The starting design was a 65-residue minibinder, built from three helices and a C-terminal loop, that could not be placed on its target with any confidence. The target was a 2'-5' RNA ligase from Pseudonocardia, of which the sequence used may represent a single domain.

Target sequence: MEPTLSAVVVPVPEAEPRVGALRAESDPSAALGVPAHVTIMFPFLPPARLDDGARAALGAVLAGAPAFDVAFERVAWFDEDVVWWAPEPADPFVALTRAVSARFGLQPYEGVHGDDVTPHLTIAHWAPLPRLRAAAAEVAAGPPLRATVRSAVLMTGSREPGSWTTVAELPLGGG

Starting binder sequence: MTLEERAKKIMQIAKRILEKHPGEIELKEELDRIIAMGYGEEGYQKAFEVFKKLRDKFGNYFVMM

Structure prediction before any mutation:
């Protein structure tokens, strides 16, 4: 099927044993084929505009940022609607979003949620509050997760189940 | 966050989405009626119902959070 959307995300495969089943149950992006991740930019450019020049420019933006270590320790919420694992430090993710935003003239979600950038790894979304609380408690009961971010990926897809695939790896610098 | 603060936040997001989708006349009219009603218990409930409709119709704004 032809993709209609693109995104720049940082996959966190180390999180899959902890959040994969919860995401499969209560995170719509999992059904679309997106692995456990922290979003850098969504939507990114329309797929029709992802030519060689755009891909090279994106690659250069990511390569200009150093690889970094991250921990996921704190479980946090957007309102009563989204339970997420907070990356610490958050600032390197914010920097990646700001760099992509500046280079391409884009804003996360086209600005509909405002100008703040809050990096997050979604655990559960838009489920009954008892289910969200159970998901939060399950993740909080386990140990912190540590990972090293050495790349982001460019993904394309649509709203159809299973439609999202990785189309490019985007190495960070110094990594 | 109070119910009023949550309703106001929901309505800001809804307004921004509908600005990008001017063909959604019925949802825009429903939004305007809620604003005119105010954010008492009934107004809050209706704001949340509009938000759910937007989430269902324009899921791209919500799925990749």

Nothing was tested at the bench: all structures and all effects on binding were computed. In each round, mutations were made in the parent sequence, meaning the best binder up to that point, and the variant was compared with it.

In round 1, the binder mutations were K20->W and M65->H, and predicted binding weakened relative to the parent sequence. A lysine in helix 1 became a bulky aromatic residue, and the flexible terminal methionine became a more polar ring. Neither design had a dependable placement on the target, and the effects of the two mutations could not be separated.

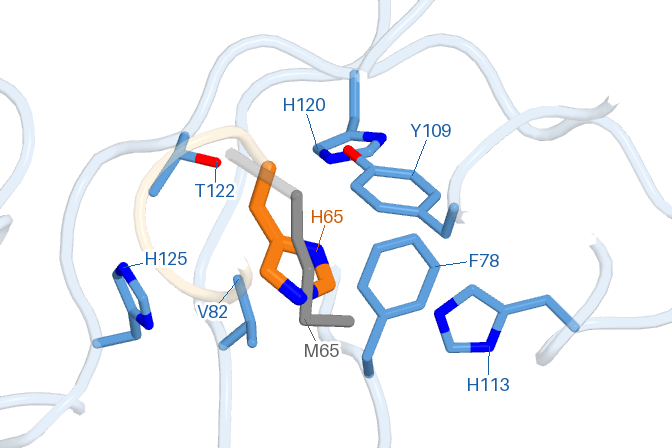
Binder mutation M65->H, with the old side chain in gray, the new one in orange, and target residues including F78, Y109, H113 and T122 in blue. Only one of the repeated predictions is pictured each time, with dashes for its possible hydrogen bonds; the text goes by what most predictions agree on, which may be fewer bonds.

The Y61->R variant of round 2 was expected to bind the target less tightly than the parent sequence. It exchanged an aromatic ring in the C-terminal loop for a flexible, positively charged side chain. The ring may have been useful there, but the binding mode remained too uncertain to say what it touched.

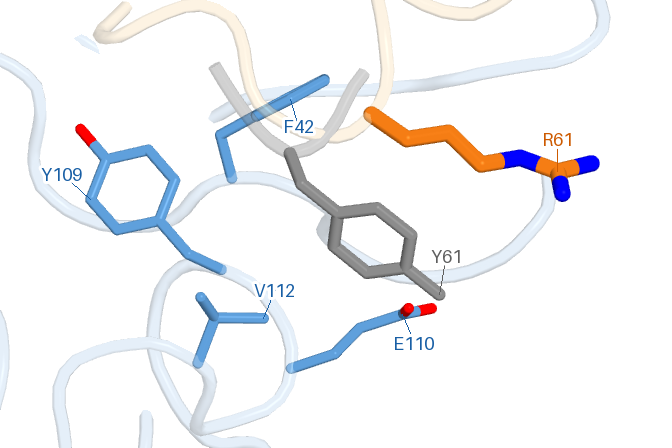
Binder mutation Y61->R, shown with target residues F42, Y109, E110 and V112.

Round 3 looked at F62->A, which was predicted to reduce binding. Alanine removed the neighbouring ring of the same loop and left only a methyl group. Loss of hydrophobic surface was a plausible cause, although no contacts could be assigned before or after.

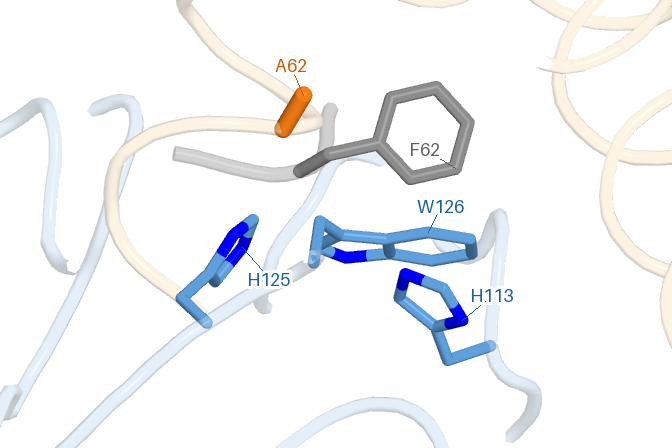
Binder mutation F62->A, shown with target residues H113, H125 and W126.

For R16->F in round 4, the computed affinity declined from that of the parent sequence. Phenylalanine took away both the charge and the side-chain hydrogen-bond donors at this helix 1 position. With the complex still poorly defined, it was unclear which property mattered.

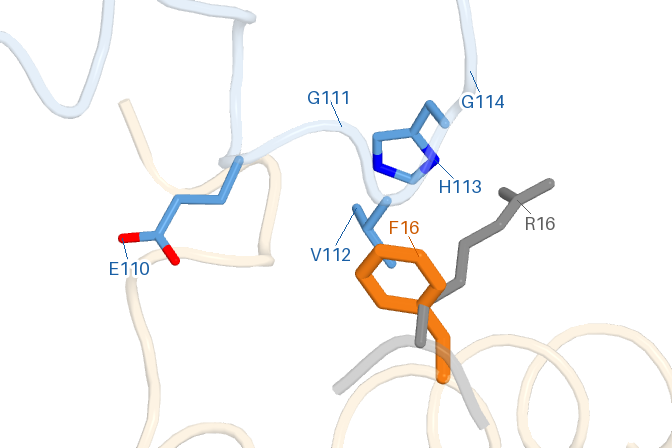
Binder mutation R16->F, shown with the target stretch from E110 to G114.

In round 5, the mutation was K20->Y, and modelled binding weakened relative to the parent sequence. This time an aromatic residue replaced the helix 1 lysine with no accompanying change. The result suggested that the position preferred lysine to a ring, though there was no trustworthy interface to show why.

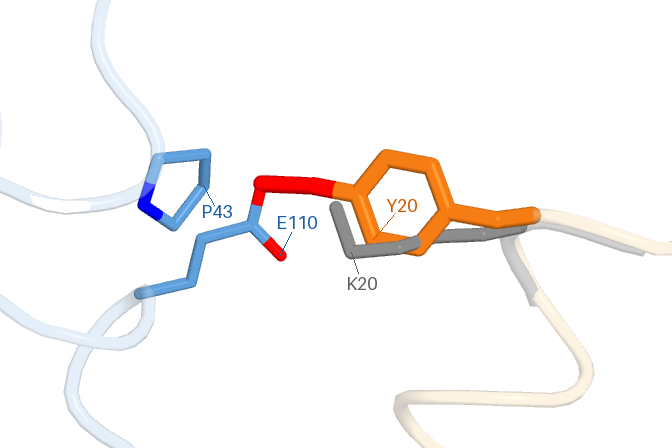
Binder mutation K20->Y with target residues P43 and E110, the old binder superimposed on the new pose.

The round 6 variant, carrying R55->I and D56->Y, was expected to bind less tightly than the parent sequence. Two adjacent charged residues in helix 3 gave way to a branched aliphatic side chain and an aromatic one. The added hydrophobic surface did not settle the binder on the target, and neither mutation could be blamed individually.

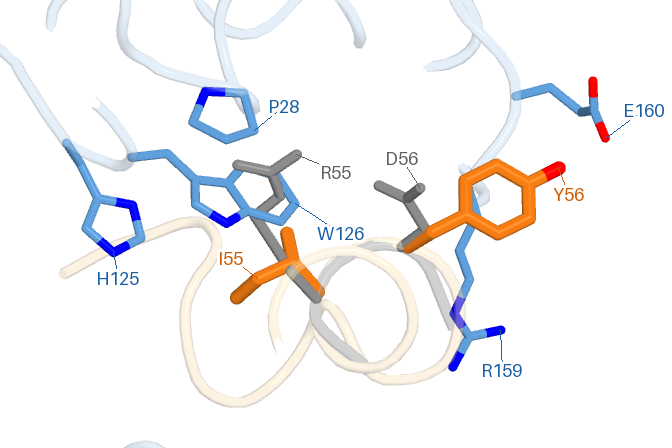
Binder mutations R55->I and D56->Y with target residues P28, H125, W126, R159 and E160, the old binder superimposed on the new pose.

Round 7 examined R6->Y together with M64->S, and the prediction was reduced binding. The pair removed a positive charge early in helix 1 and replaced a long nonpolar side chain in the terminal loop with a small polar one. The binder's placement was again unresolved, so the starting design remained the parent sequence.

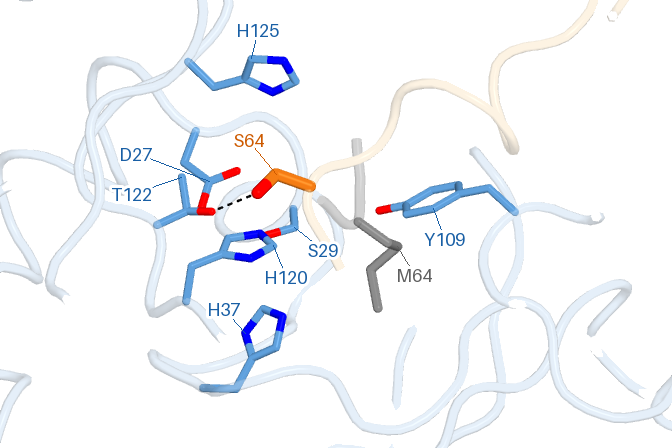
Binder mutation M64->S, shown with target residues including S29, H37, Y109 and T122.

For V63->L in round 8, the predicted affinity showed a large improvement over the parent sequence. The binder now adopted a well-defined position, with L63 in its terminal loop lying against target residues L32 and F42 and forming a backbone hydrogen bond to target Y109. Leucine is one carbon longer than valine and branches farther from the main chain. It probably reached this hydrophobic patch more fully, which may have helped to anchor the whole loop. V63->L was carried forward.

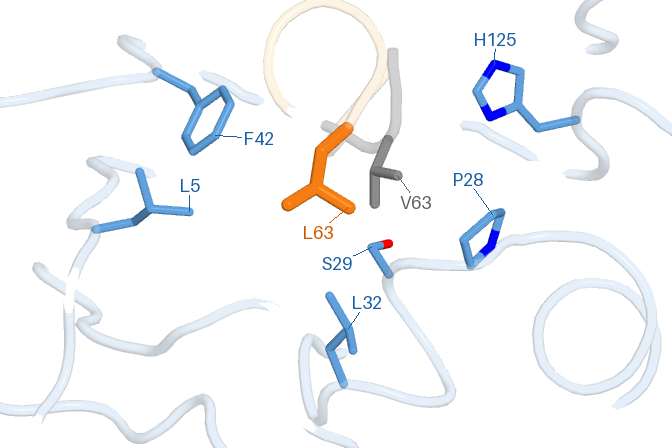
Binder mutation V63->L, shown with target residues including L5, S29, L32 and F42.

In round 9, the mutation was N60->Y, and predicted binding weakened sharply relative to the new parent sequence. In the binder's loop, N60 had rested against target L5 and hydrogen-bonded to target R159. With tyrosine, the complex was no longer reliably defined. The large ring may have been unable to fit where a compact amide had made a polar contact.

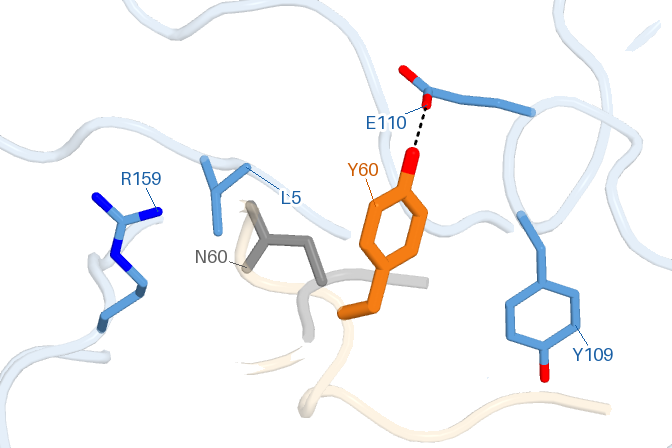
Binder mutation N60->Y, shown with target residues L5, Y109, E110 and R159.

The round 10 variant, combining F51->M and Y61->R, was expected to bind far less tightly than the parent sequence. Binder F51, in helix 3, had lain against target W126. Binder Y61 had touched target V112, hydrogen-bonded to E110 and made a backbone hydrogen bond to H113. The variant had no dependable binding mode. Removing two rings could have loosened two parts of the interface at once, but their separate contributions were unknown.

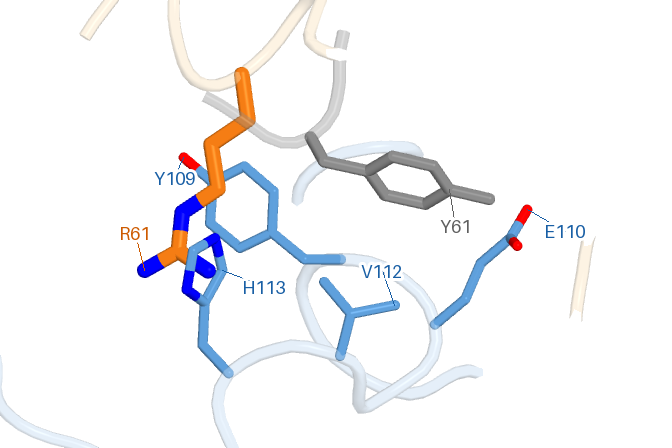
Binder mutation Y61->R with target residues Y109, E110, V112 and H113, the variant superimposed on the earlier design's pose.

Round 11 looked at Y61->L, which was predicted to reduce binding greatly. Leucine kept the loop position hydrophobic, yet the binder lost its defined placement, and the contacts with target E110, V112 and H113 could no longer be assigned. Since arginine had also fared poorly here, the position seemed to need something particular to tyrosine, such as its flat ring or its hydroxyl group.

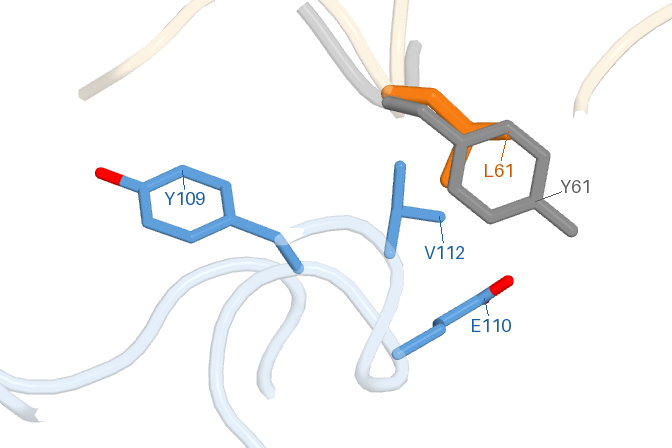
Binder mutation Y61->L, shown with target residues Y109, E110 and V112.

For Y44->R in round 12, the computed affinity improved over that of the parent sequence. Neither residue at this helix 3 position made a persistent contact with the target, and elsewhere a salt bridge between binder R6 and target E80 disappeared. The contacts therefore did not explain the gain. A longer-range attraction to acidic target residues was possible but unproven. Y44->R was retained alongside V63->L.

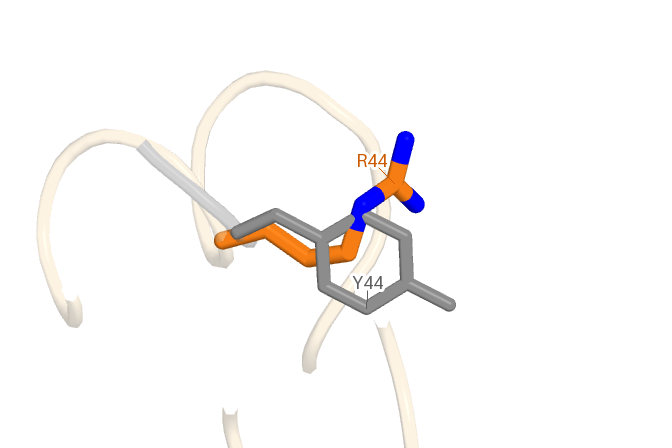
Binder mutation Y44->R, with no target residue near enough to be drawn.

In round 13, the mutation was F62->L, and modelled binding weakened greatly relative to the parent sequence. The binder's F62 had packed against target H113 and W126 while making a backbone hydrogen bond to H125. With leucine, the binder could no longer be positioned reliably. Together with the earlier alanine result, this suggested that the target's histidine and tryptophan rings called for a broad aromatic partner that smaller aliphatic groups could not replace.

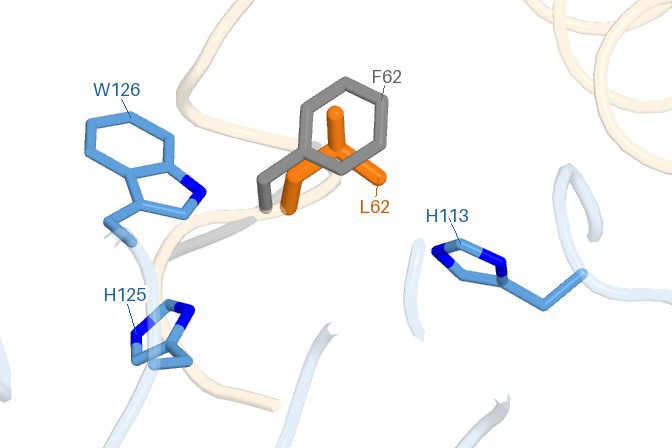
Binder mutation F62->L, shown with target residues H113, H125 and W126.

The round 14 variant, carrying F48->R and G59->P, was expected to bind more tightly than the parent sequence. In binder helix 3, F48 had made no lasting target contact, whereas R48 formed salt bridges with target D79 and D81. In the loop, G59 had made a backbone hydrogen bond to target R159, and P59 packed against that residue instead. Binder M65 also gained contact with target F78. Three interactions were lost: the salt bridges from binder R6 to target D81 and from binder K9 to target D79, and the hydrogen bond from binder Y61 to target E110.

Arginine was a natural match for the acidic patch, and proline may have stiffened the start of the loop, but neither was tested alone. The loss of the Y61 hydrogen bond in an improved design hinted that its ring mattered more than its hydroxyl. Both mutations were carried forward.

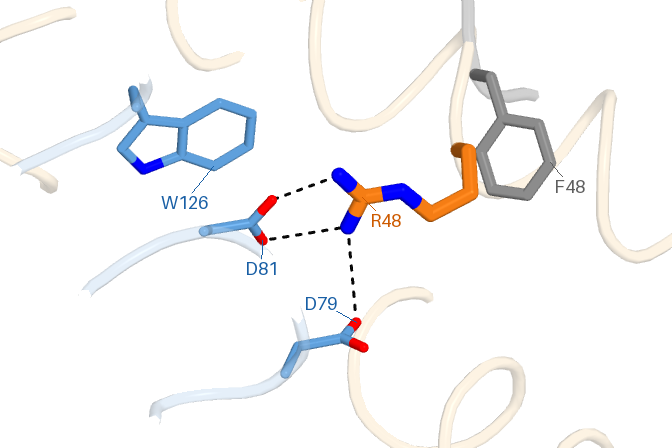
Binder mutation F48->R, shown with target residues D79, D81 and W126.

Round 15 examined I13->L with R16->K, and the prediction was greatly reduced binding. In binder helix 1, L13 kept the contact that isoleucine had made with target H113 and added one with V112. K16 still touched target V112 but lacked arginine's hydrogen bond to its backbone. Farther away, binder R48 lost both salt bridges and binder M65 left target F78, while binder R6 and K9 paired again with target D81 and D79, respectively. The shorter lysine may have held the target loop less well, but the change at position 13 or the wider rearrangement could equally have been responsible.

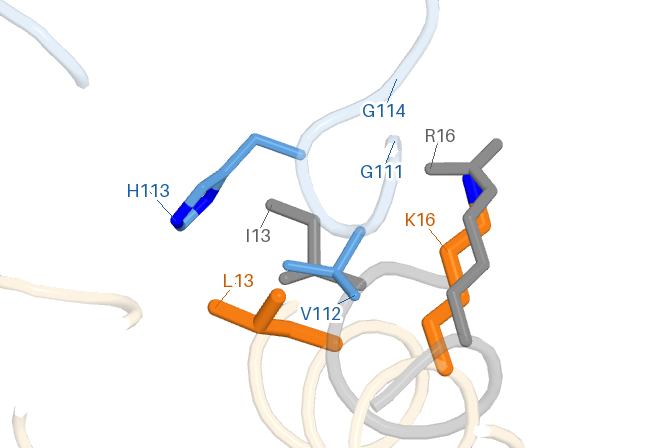
Binder mutations R16->K and I13->L, shown with target residues G111, V112, H113 and G114.

For R16->V with Y61->R in round 16, the predicted affinity fell steeply from that of the parent sequence. Valine kept contact with target V112 but could not supply the hydrogen bond to its backbone. Binder R61 preserved tyrosine's contacts with target V112 and H113 and added a salt bridge to E110, and binder R48 gained one to target E80. However, binder F62 lost its backbone hydrogen bond to target H125 and its packing against W126, and binder M64 lost contact with target H37. The extra charge pairs apparently did not compensate for these losses, although the cost could not be divided between the mutations.

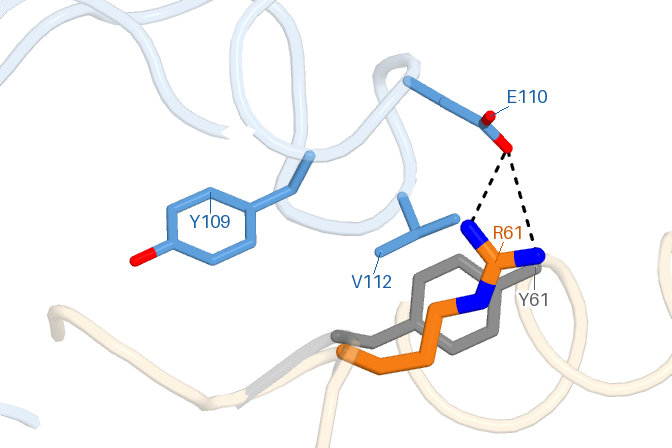
Binder mutation Y61->R, shown with target residues Y109, E110 and V112.

In round 17, the mutation was L63->M, and predicted binding was essentially unchanged relative to the parent sequence. The binder's leucine had contacted target S29, L32 and F42. Methionine kept F42 and the backbone hydrogen bond to Y109, but traded the other two for target L5, R159 and W164, while binder M64 lost contact with target H37. The site thus seemed to accept either of two nonpolar side chains longer than valine. Leucine was kept.

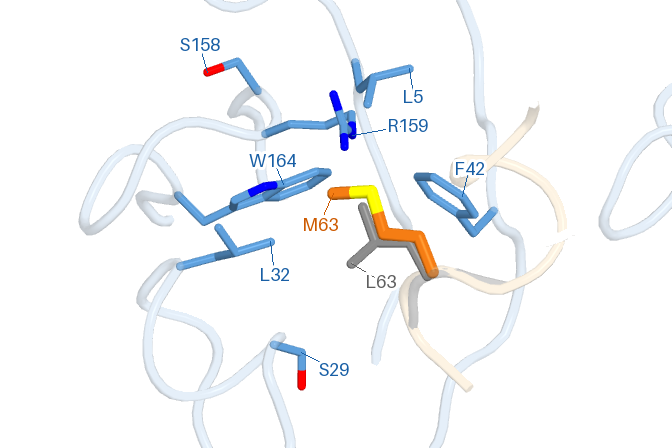
Binder mutation L63->M, shown with target residues including L5, L32, F42, R159 and W164.

The I17->M variant of round 18 was expected to bind about as well as the parent sequence. Both side chains reached from helix 1 to target V112, and the contact between binder M64 and target H37 was again absent. This hydrophobic contact appeared to tolerate a branched or an unbranched side chain, and the mutation was not adopted.

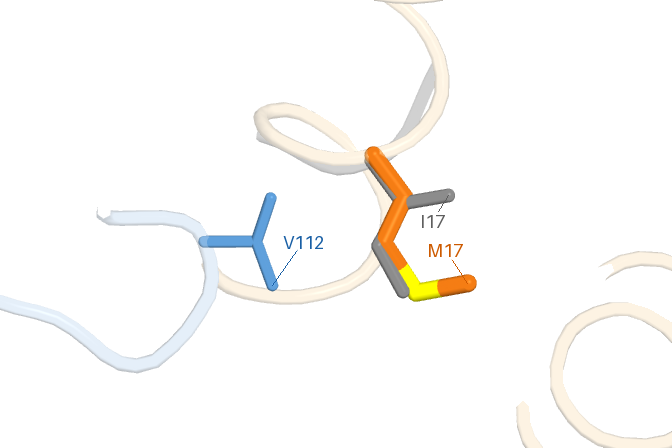
Binder mutation I17->M, shown with target residue V112.

The best design overall was the one from round 14, which differed from the start by Y44->R, F48->R, G59->P and V63->L. It was predicted to bind far better than the starting design, and its interface was modelled with confidence.

Final binder sequence: MTLEERAKKIMQIAKRILEKHPGEIELKEELDRIIAMGYGEEGRQKAREVFKKLRDKFPNYFLMM

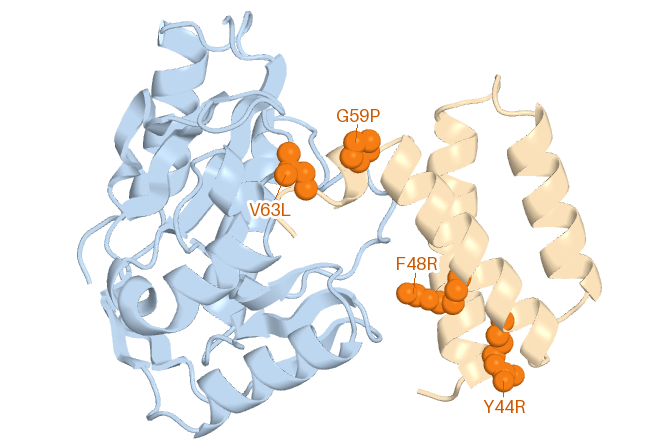
The whole final complex, with the target in pale blue, the binder in pale orange and the side chains that differ from the start as orange spheres.

Taken together, the predictions favored a binder whose C-terminal loop carried the interface through hydrophobic packing and backbone hydrogen bonds. They favored tyrosine at binder position 61 against target V112, phenylalanine at 62 against target H113 and W126, and leucine or methionine at 63 against target F42. Binder M64 extended this surface to target V34, H37 and F42, and binder M65 to target F78, Y109 and H113, although neither was mutated alone. Just before these residues, asparagine was preferred to tyrosine at 60, and proline at 59 was favored in combination with arginine at 48.

The helices supported the loop in the modelled complex. Binder I13 and I17 supplied nonpolar contacts to target H113 and V112, while the long basic side chains of R16 and K20 hydrogen-bonded to the backbone of target V112 and E110. Binder F51 and R55 lay against target W126, and binder R6 and R48 met the target's acidic stretch from D79 to D81. Arginine was also preferred at binder position 44, without a steady contact. The predictions argued against valine at 63, nonaromatic replacements at 61 or 62, a bulky ring at 16, 20 or 60, and accepting new salt bridges at the expense of the loop's packing and backbone hydrogen bonds.